Biochemist: The target is an S-layer homology domain-containing protein from Paenibacillus.

Target sequence: MLVRAFDLRDDGTPLNWNDVKETDWHYTVIAAAKQAGLVQGTGKDRFEPNRPITRQEMAVMAAKALGAFTSTPAAANAESVLVRFKDREAIASYAAKAVAMLAQAGIVKGTGSGLFYPKGEGNRAQAAVIDWNIVQKKE

Starting minibinder sequence: MIEEILRKAVEKELKKYGAELKYFKLTKEKDFIIVELIFERDGKTTKIEKQLPNKGIKNPLEEHKKQILQMVEVALF

This is the structural model for those sequences.
Amino acid sequence: MLVRAFDLRDDGTPLNWNDVKETDWHYTVIAAAKQAGLVQGTGKDRFEPNRPITRQEMAVMAAKALGAFTSTPAAANAESVLVRFKDREAIASYAAKAVAMLAQAGIVKGTGSGLFYPKGEGNRAQAAVIDWNIVQKKE
Amino acid sequence: MIEEILRKAVEKELKKYGAELKYFKLTKEKDFIIVELIFERDGKTTKIEKQLPNKGIKNPLEEHKKQILQMVEVALF
Repeated sequence: MLVRAFDLRDDGTPLNWNDVKETDWHYTVIAAAKQAGLVQGTGKDRFEPNRPITRQEMAVMAAKALGAFTSTPAAANAESVLVRFKDREAIASYAAKAVAMLAQAGIVKGTGSGLFYPKGEGNRAQAAVIDWNIVQKKE
Repeated sequence: MIEEILRKAVEKELKKYGAELKYFKLTKEKDFIIVELIFERDGKTTKIEKQLPNKGIKNPLEEHKKQILQMVEVALF
């Protein structure tokens, strides 16, 4: 049937999240990430794409995605890897291993002046796109 | 004028991460805009090219600025 051939979602999976709009820059990636099991909703047909999260929280999500979907190793010594960041003492203990893993893998570089900005603001949509890009690049 | 506003916003964000904007172009079409930008960071060049809706959008300048900066921040992660 030609109607299904024109479905913008190649796998035919409906996006059940009513707060993710087809006009958003992240729509197709979030749909693909959902199909791949990379992201979850927050309950009752919602994803909350605009909910703020911090860069260190985004790092935790990205490290979890890498561990689940690739063979990227954890950092053997998170402290030694984190020395590259001048603001490493602002990195919360819950995020330290994740930031170290991503930095060792060359995924997170920080600023030109050596800052990670652990409390820098992003949102859940950006985190989903980061996770998708990282996993796709590792193949 | 709109292009320069968006270019300056992108330059400000890139500078925070030690990156330099090398190219920025905005093409306006009937129902969408095409954003093309290239930046350099630590000797590595990154290109962002995206088509964003421009029909039925409340406050299109602010919405496009938000979306472009979100994409830049993802690339700088």

Structural biologist: Every structure and outcome here is a computational prediction, and none is an experimental measurement.

Biochemist: The first trial is V74T+F77K. What happens?

Structural biologist: Binder Val74 rests on target Gln126 and Ile130, and binder Phe77 sits among target Met58, Ala59, Leu102, Val108 and Ile130. The pair is predicted to destabilize the complex greatly, leaving no reliable pose. Burying lysine in that hydrophobic pocket is probably costly, though threonine may contribute.

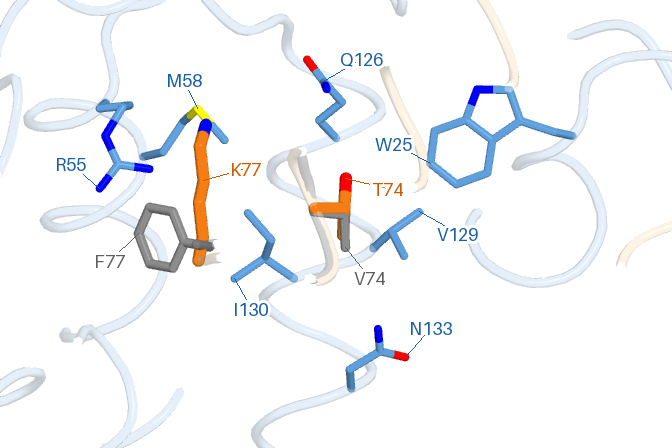
V74T+F77K is overlaid on the earlier pose near target Met58 and Ile130, with old side chains gray, new ones orange and target residues blue. Each close-up shows one of several predicted models, with close polar atoms joined by dashes; the description keeps to bonds found in a majority of the models.

Biochemist: What about K16S+L52F+Q70Y?

Structural biologist: Binder Lys16 lies against target Tyr117, Leu52 grazes target Trp25, and Gln70 hydrogen-bonds to target Trp25 and Gln126. The modelled interaction gets much weaker. No dependable pose emerges, so a poor fit of tyrosine in glutamine's place is only a guess.

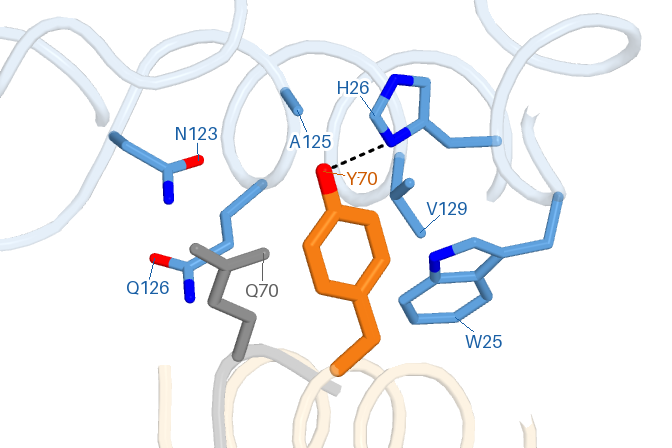
Q70Y appears with target Trp25 and Gln126.

Biochemist: And K50E+Q70M+E73M?

Structural biologist: Binder Lys50 brushes target Trp25, while Gln70 and Glu73, on the binder's second helix, hydrogen-bond to target Trp25 and Gln126. The predicted effect is strongly negative. The pose is uncertain, but methionine cannot replace those side-chain hydrogen bonds, which may matter.

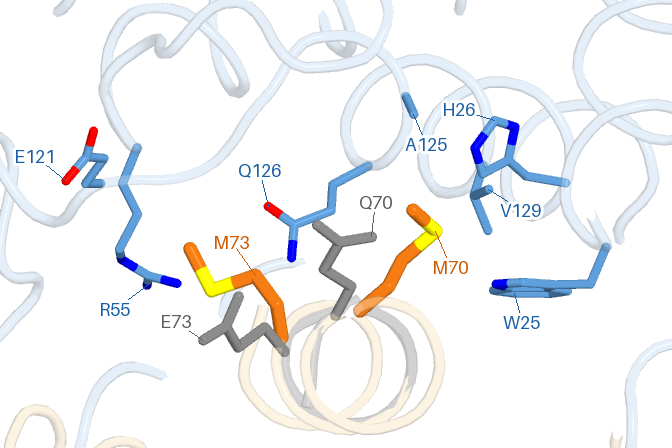
Q70M+E73M is shown beside target Trp25, Glu121 and Gln126.

Biochemist: How does K50L+Q67M fare?

Structural biologist: Both old residues meet target Trp25, binder Gln67 closely and Lys50 faintly. The modelled interaction weakens sharply. With no trustworthy pose, the contacts offer no explanation.

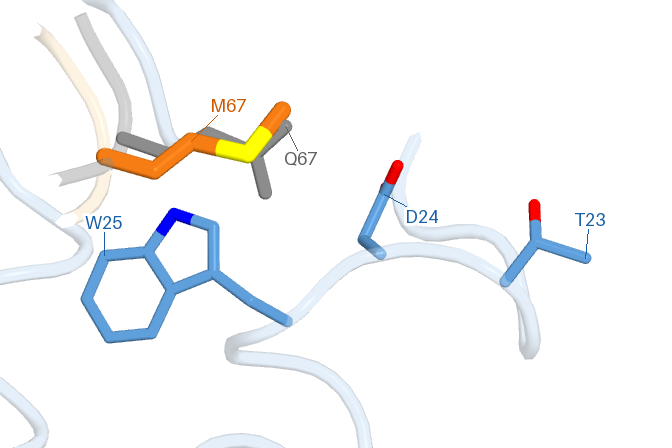
Q67M is drawn with target Thr23, Asp24 and Trp25.

Biochemist: What does K44I+F77Y do?

Structural biologist: Binder Lys44 sits near the like charges of target Lys109 and Lys137, and binder Phe77 fills the hydrophobic pocket. These changes are predicted to destabilize the complex. Ile44 reaches target Leu2, while Tyr77 hydrogen-bonds to the backbone of target Arg55 and Ala59 but loses target Leu102. Those bonds may not repay the cost of burying a hydroxyl.

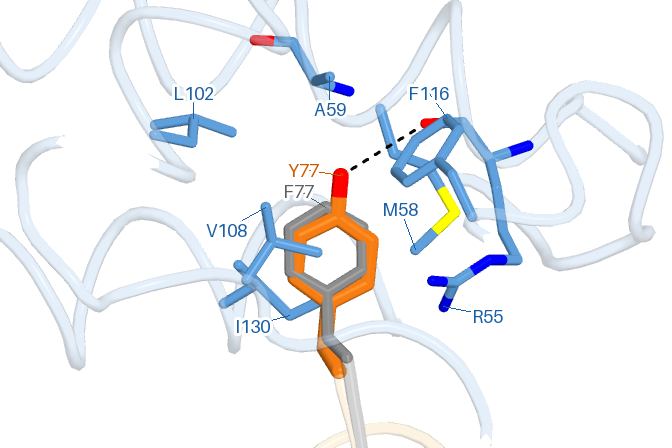
F77Y is shown among target Arg55, Met58, Ala59 and Leu102.

Biochemist: And K50R+L52Y?

Structural biologist: Lys50 and Leu52, on the binder's third strand, only skim target Trp25. The predicted effect is negative. Larger side chains might crowd that ring, but the placement is too uncertain to tell.

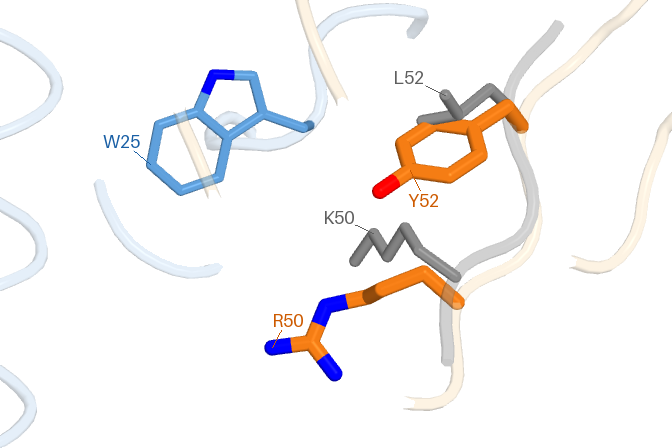
K50R+L52Y appears beside target Trp25.

Biochemist: What follows from K16E+Q70M+V74P?

Structural biologist: Binder Lys16 contacts target Tyr117, while Gln70 and Val74 together cover target Trp25, Gln126 and Ile130. The modelled interaction gets far weaker, with no credible pose. Proline lacks the backbone NH that a helix relies on, so it may distort this one, compounding the loss of Gln70.

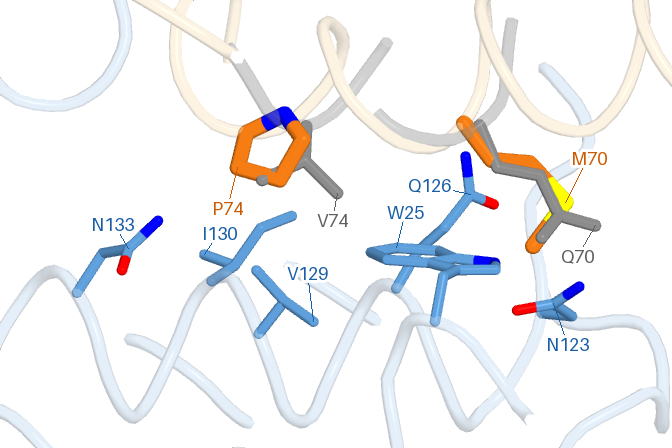
Q70M+V74P is drawn near target Trp25, Gln126 and Ile130.

Biochemist: How about L52F+E73K+V74S?

Structural biologist: Binder Leu52 grazes target Trp25, Glu73 bonds to target Gln126, and Val74 leans on target Gln126 and Ile130. The set is predicted to destabilize the complex. Phe52 settles against target Trp25, binder Lys16 gains a backbone bond to target Gly112, and binder Asp42 forms a salt bridge with target Lys109. However, Lys73 loses the hydrogen bond and Ser74 touches only target Val129, which probably outweighs those gains.

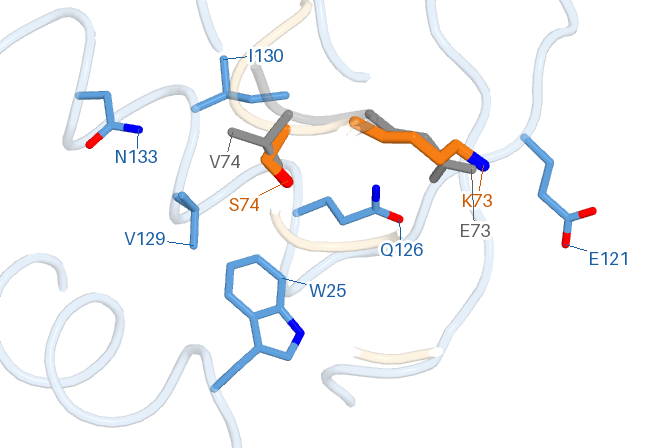
E73K+V74S is shown with target Glu121, Gln126 and Val129.

Biochemist: What comes of K16Y+P53A+Q67H?

Structural biologist: The old residues touch target Tyr117, Thr23 and Trp25, respectively. The predicted effect is neutral, so the starting sequence remains the working design. Tyr16 trades target Tyr117 for Thr111 and a backbone bond to Gly112, while binder Ala53 and His67 keep the same partners. Gains and losses may cancel.

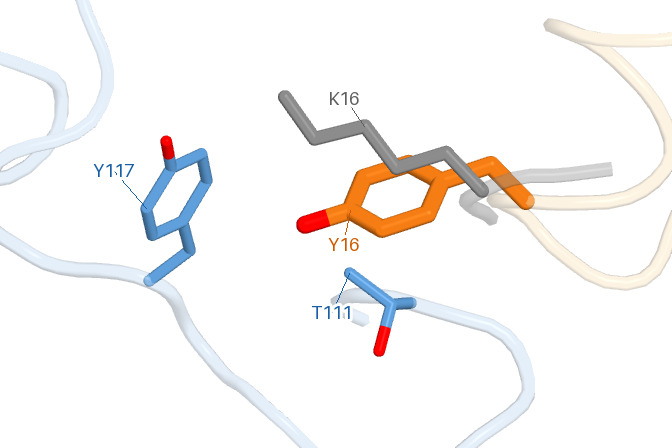
K16Y appears with target Thr111 and Tyr117.

Biochemist: And K16F+P53Y?

Structural biologist: Again, binder Lys16 meets target Tyr117 and Pro53 meets target Thr23. This pair is predicted to stabilize the complex and enters the working design. Phe16 covers both target Thr111 and Tyr117 and bonds backbone to backbone with Gly112, while binder Tyr53 stays on target Thr23. Binder Asp42 also pairs with target Lys109, and Phe77 engages target Arg55. Phe16's broader packing plausibly helps, although neither change is tested alone.

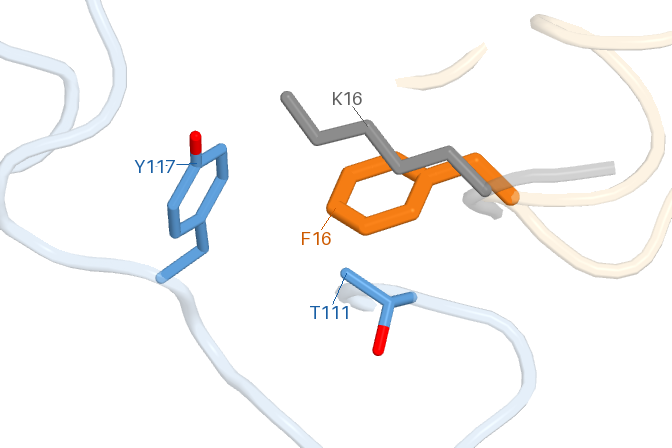
K16F is drawn beside target Thr111 and Tyr117.

Biochemist: From there, what does R41K+Q67N+E73Q do?

Structural biologist: Binder Arg41 lies against target Lys109 and bonds to the backbone of Gly110. Binder Gln67 touches target Trp25, and Glu73 bonds to target Gln126. The modelled interaction gets stronger, and all three changes carry forward. The new residues preserve those hydrogen bonds and the Trp25 contact, while the packing and salt bridge to target Lys109 disappear. The contacts do not explain the gain.

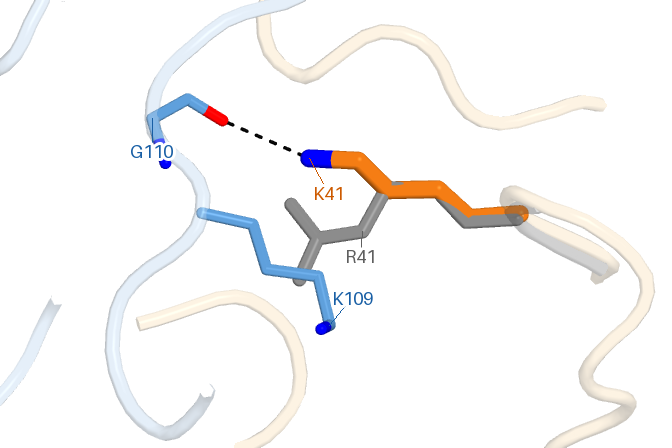
R41K is shown with target Lys109 and Gly110.

Biochemist: What about F16K+Y17R?

Structural biologist: On the binder's first helix, Phe16 covers target Thr111 and Tyr117, and binder Tyr17 also touches that threonine. The predicted effect is strongly negative. Lys16 makes only glancing contact, and Arg17 lands near target Arg55. Lost packing and charge repulsion are the likely causes.

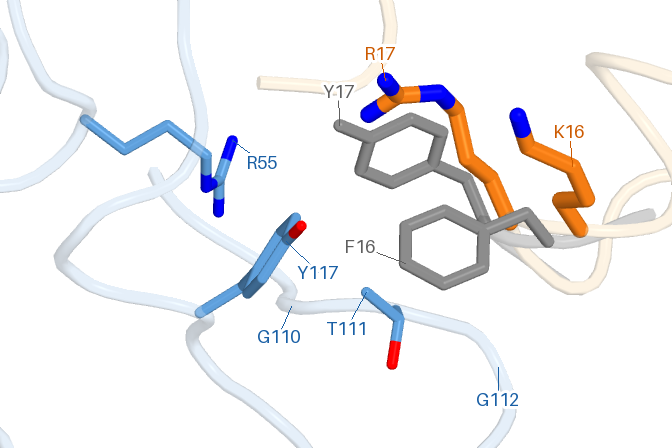
F16K+Y17R appears near target Arg55, Thr111 and Tyr117.

Biochemist: And Y17A+Q73E+F77L?

Structural biologist: Binder Tyr17 rests on target Thr111, Gln73 bonds to target Gln126, and Phe77 occupies the target's pocket. The combination is predicted to destabilize the complex severely, and no clear pose remains. Glutamate made the same bond earlier, so I suspect the removal of the two aromatic rings.

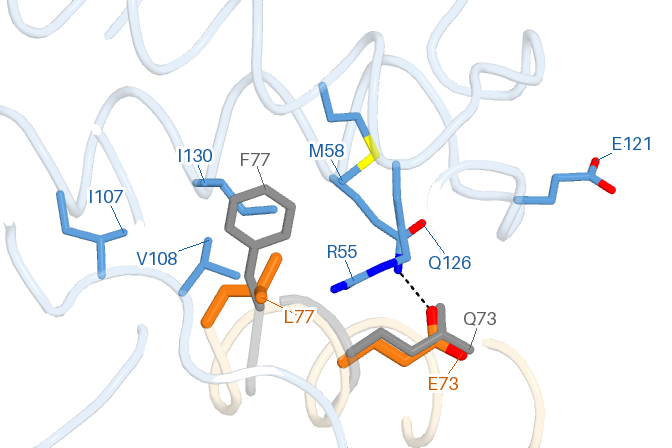
Q73E+F77L is drawn with target Met58, Val108 and Gln126.

Biochemist: How does Y17F+K44I+K50H compare?

Structural biologist: Binder Tyr17 touches target Thr111, Lys44 is near target Lys137, and Lys50 now lies against target Trp25 and bonds to its backbone. The modelled interaction is essentially unchanged, and the working design stays. Phe17 and His50 retain the packing, suggesting that the tyrosine hydroxyl is dispensable. Relief of repulsion at binder position 44 may offset the lost hydrogen bond.

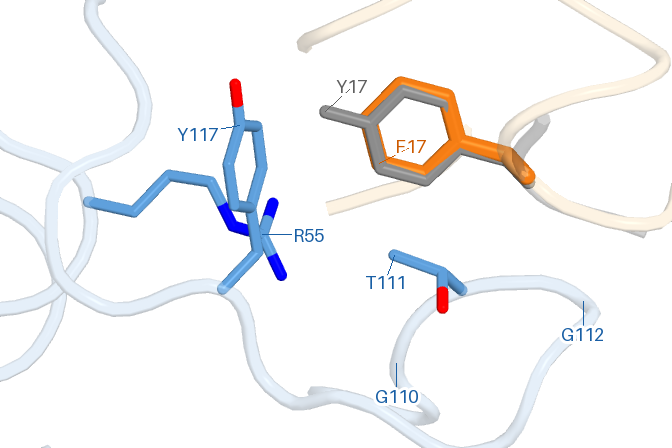
Y17F is shown beside target Gly110 and Thr111.

Biochemist: What happens with Y17R+M71F+Q73N?

Structural biologist: Binder Tyr17, Met71 and Gln73 contact target Thr111, Trp25 and Gln126, respectively. The modelled interaction gets weaker. Phe71 keeps its partner and Asn73 adds a bond to the backbone of target Glu121, but binder Lys50 and Gln70 lose their bonds to target Trp25. Arg17 gains a backbone bond to target Gly112 yet again approaches target Arg55, so repulsion probably contributes.

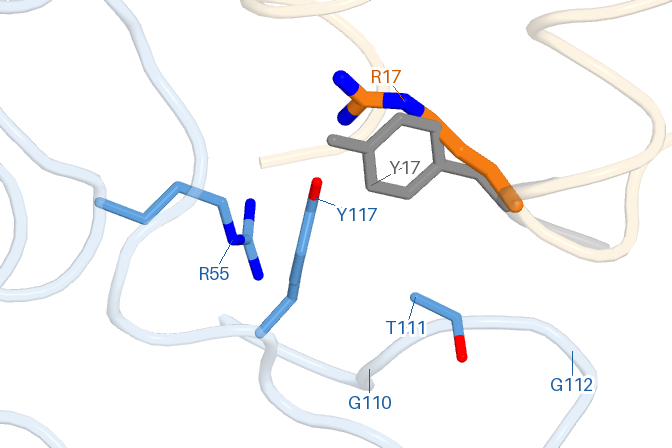
Y17R appears with target Arg55 and Gly112.

Biochemist: And M1S+Y17W+M71I?

Structural biologist: Binder Met1 has no lasting contact with the target, Tyr17 sits on target Thr111, and Met71 on target Trp25. The predicted effect is positive, and all three join the working design. Trp17 spreads across target Arg55, Gly110, Thr111 and Tyr117. Binder Ser1 remains unengaged, and Ile71 keeps target Trp25 while binder Lys50 lets go of it. The broad, uncharged indole is the likeliest contributor, though this trial does not isolate it.

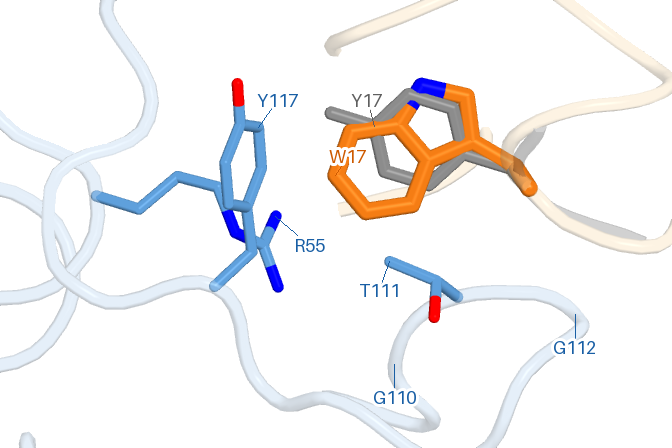
Y17W is drawn among target Arg55, Gly110, Thr111 and Tyr117.

Biochemist: What does N67S+I71L+V74T give?

Structural biologist: Binder Asn67 and Ile71 touch target Trp25, and Val74 sits against target Gln126, Val129 and Ile130. The changes are predicted to destabilize the complex. Ser67 and Leu71 keep their partner, which binder Lys50 rejoins. Thr74 bonds to target Gln126, but placing a polar group beside target Val129 and Ile130 may be costly.

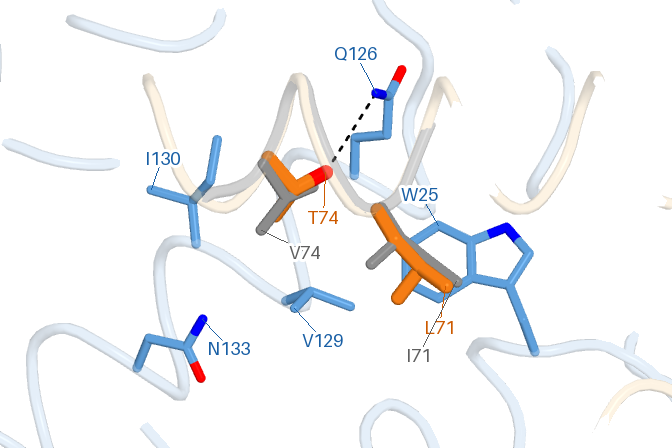
I71L+V74T is shown near target Trp25, Val129 and Ile130.

Biochemist: How about F16L+Q70K?

Structural biologist: Binder Phe16 covers target Thr111 and Tyr117, and Gln70 hydrogen-bonds to target Trp25. The modelled interaction becomes much weaker. The backbone bonds at both positions survive, but Leu16 loses the ring's packing and Lys70 loses the bond to target Trp25. Either loss could be responsible.

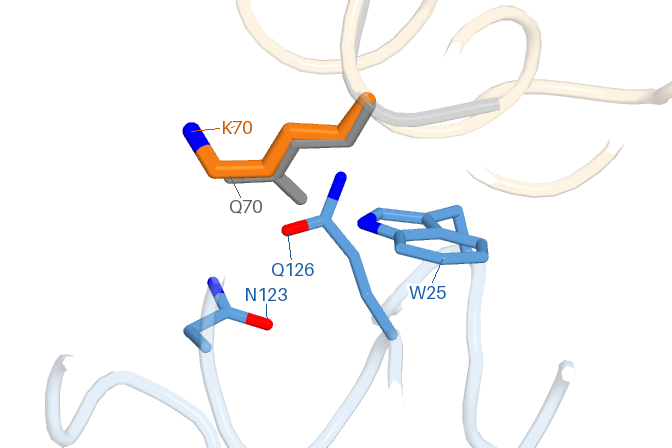
Q70K appears beside target Trp25, Asn123 and Gln126.

Biochemist: Which design comes out best overall?

Structural biologist: The one carrying M1S+K16F+Y17W+R41K+P53Y+Q67N+M71I+E73Q. It has a confidently modelled interface and is predicted to bind far better than the start.

Final sequence: SIEEILRKAVEKELKFWGAELKYFKLTKEKDFIIVELIFEKDGKTTKIEKQLYNKGIKNPLEEHKKNILQIVQVALF

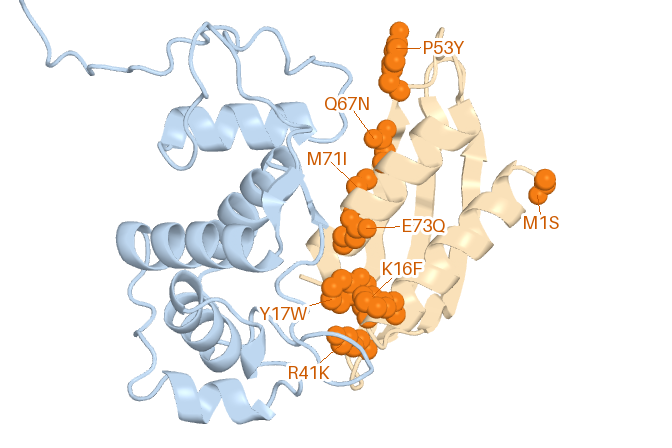
The whole final complex shows the target in pale blue and the binder in pale orange, with changed side chains as orange spheres.

Biochemist: So what does this target want from a binder?

Structural biologist: The predictions favor aromatic rings on the binder's first helix, Phe16 and Trp17, over target Thr111 and Tyr117. They also favor binder Phe77 in the hydrophobic pocket and a nonpolar Val74 against target Val129 and Ile130. For polar contacts, they favor binder Gln70 bonding to target Trp25, Gln73 to target Gln126, and Lys41 to the backbone of target Gly110. Binder positions 67 and 71 keep touching target Trp25 with varied side chains.

Because the changes come in groups, each preference is an inference. With that limit, the predictions argue against positive charge near target Arg55, polar or smaller residues at binder position 77, hydroxyls or proline at 74, and replacing Gln70.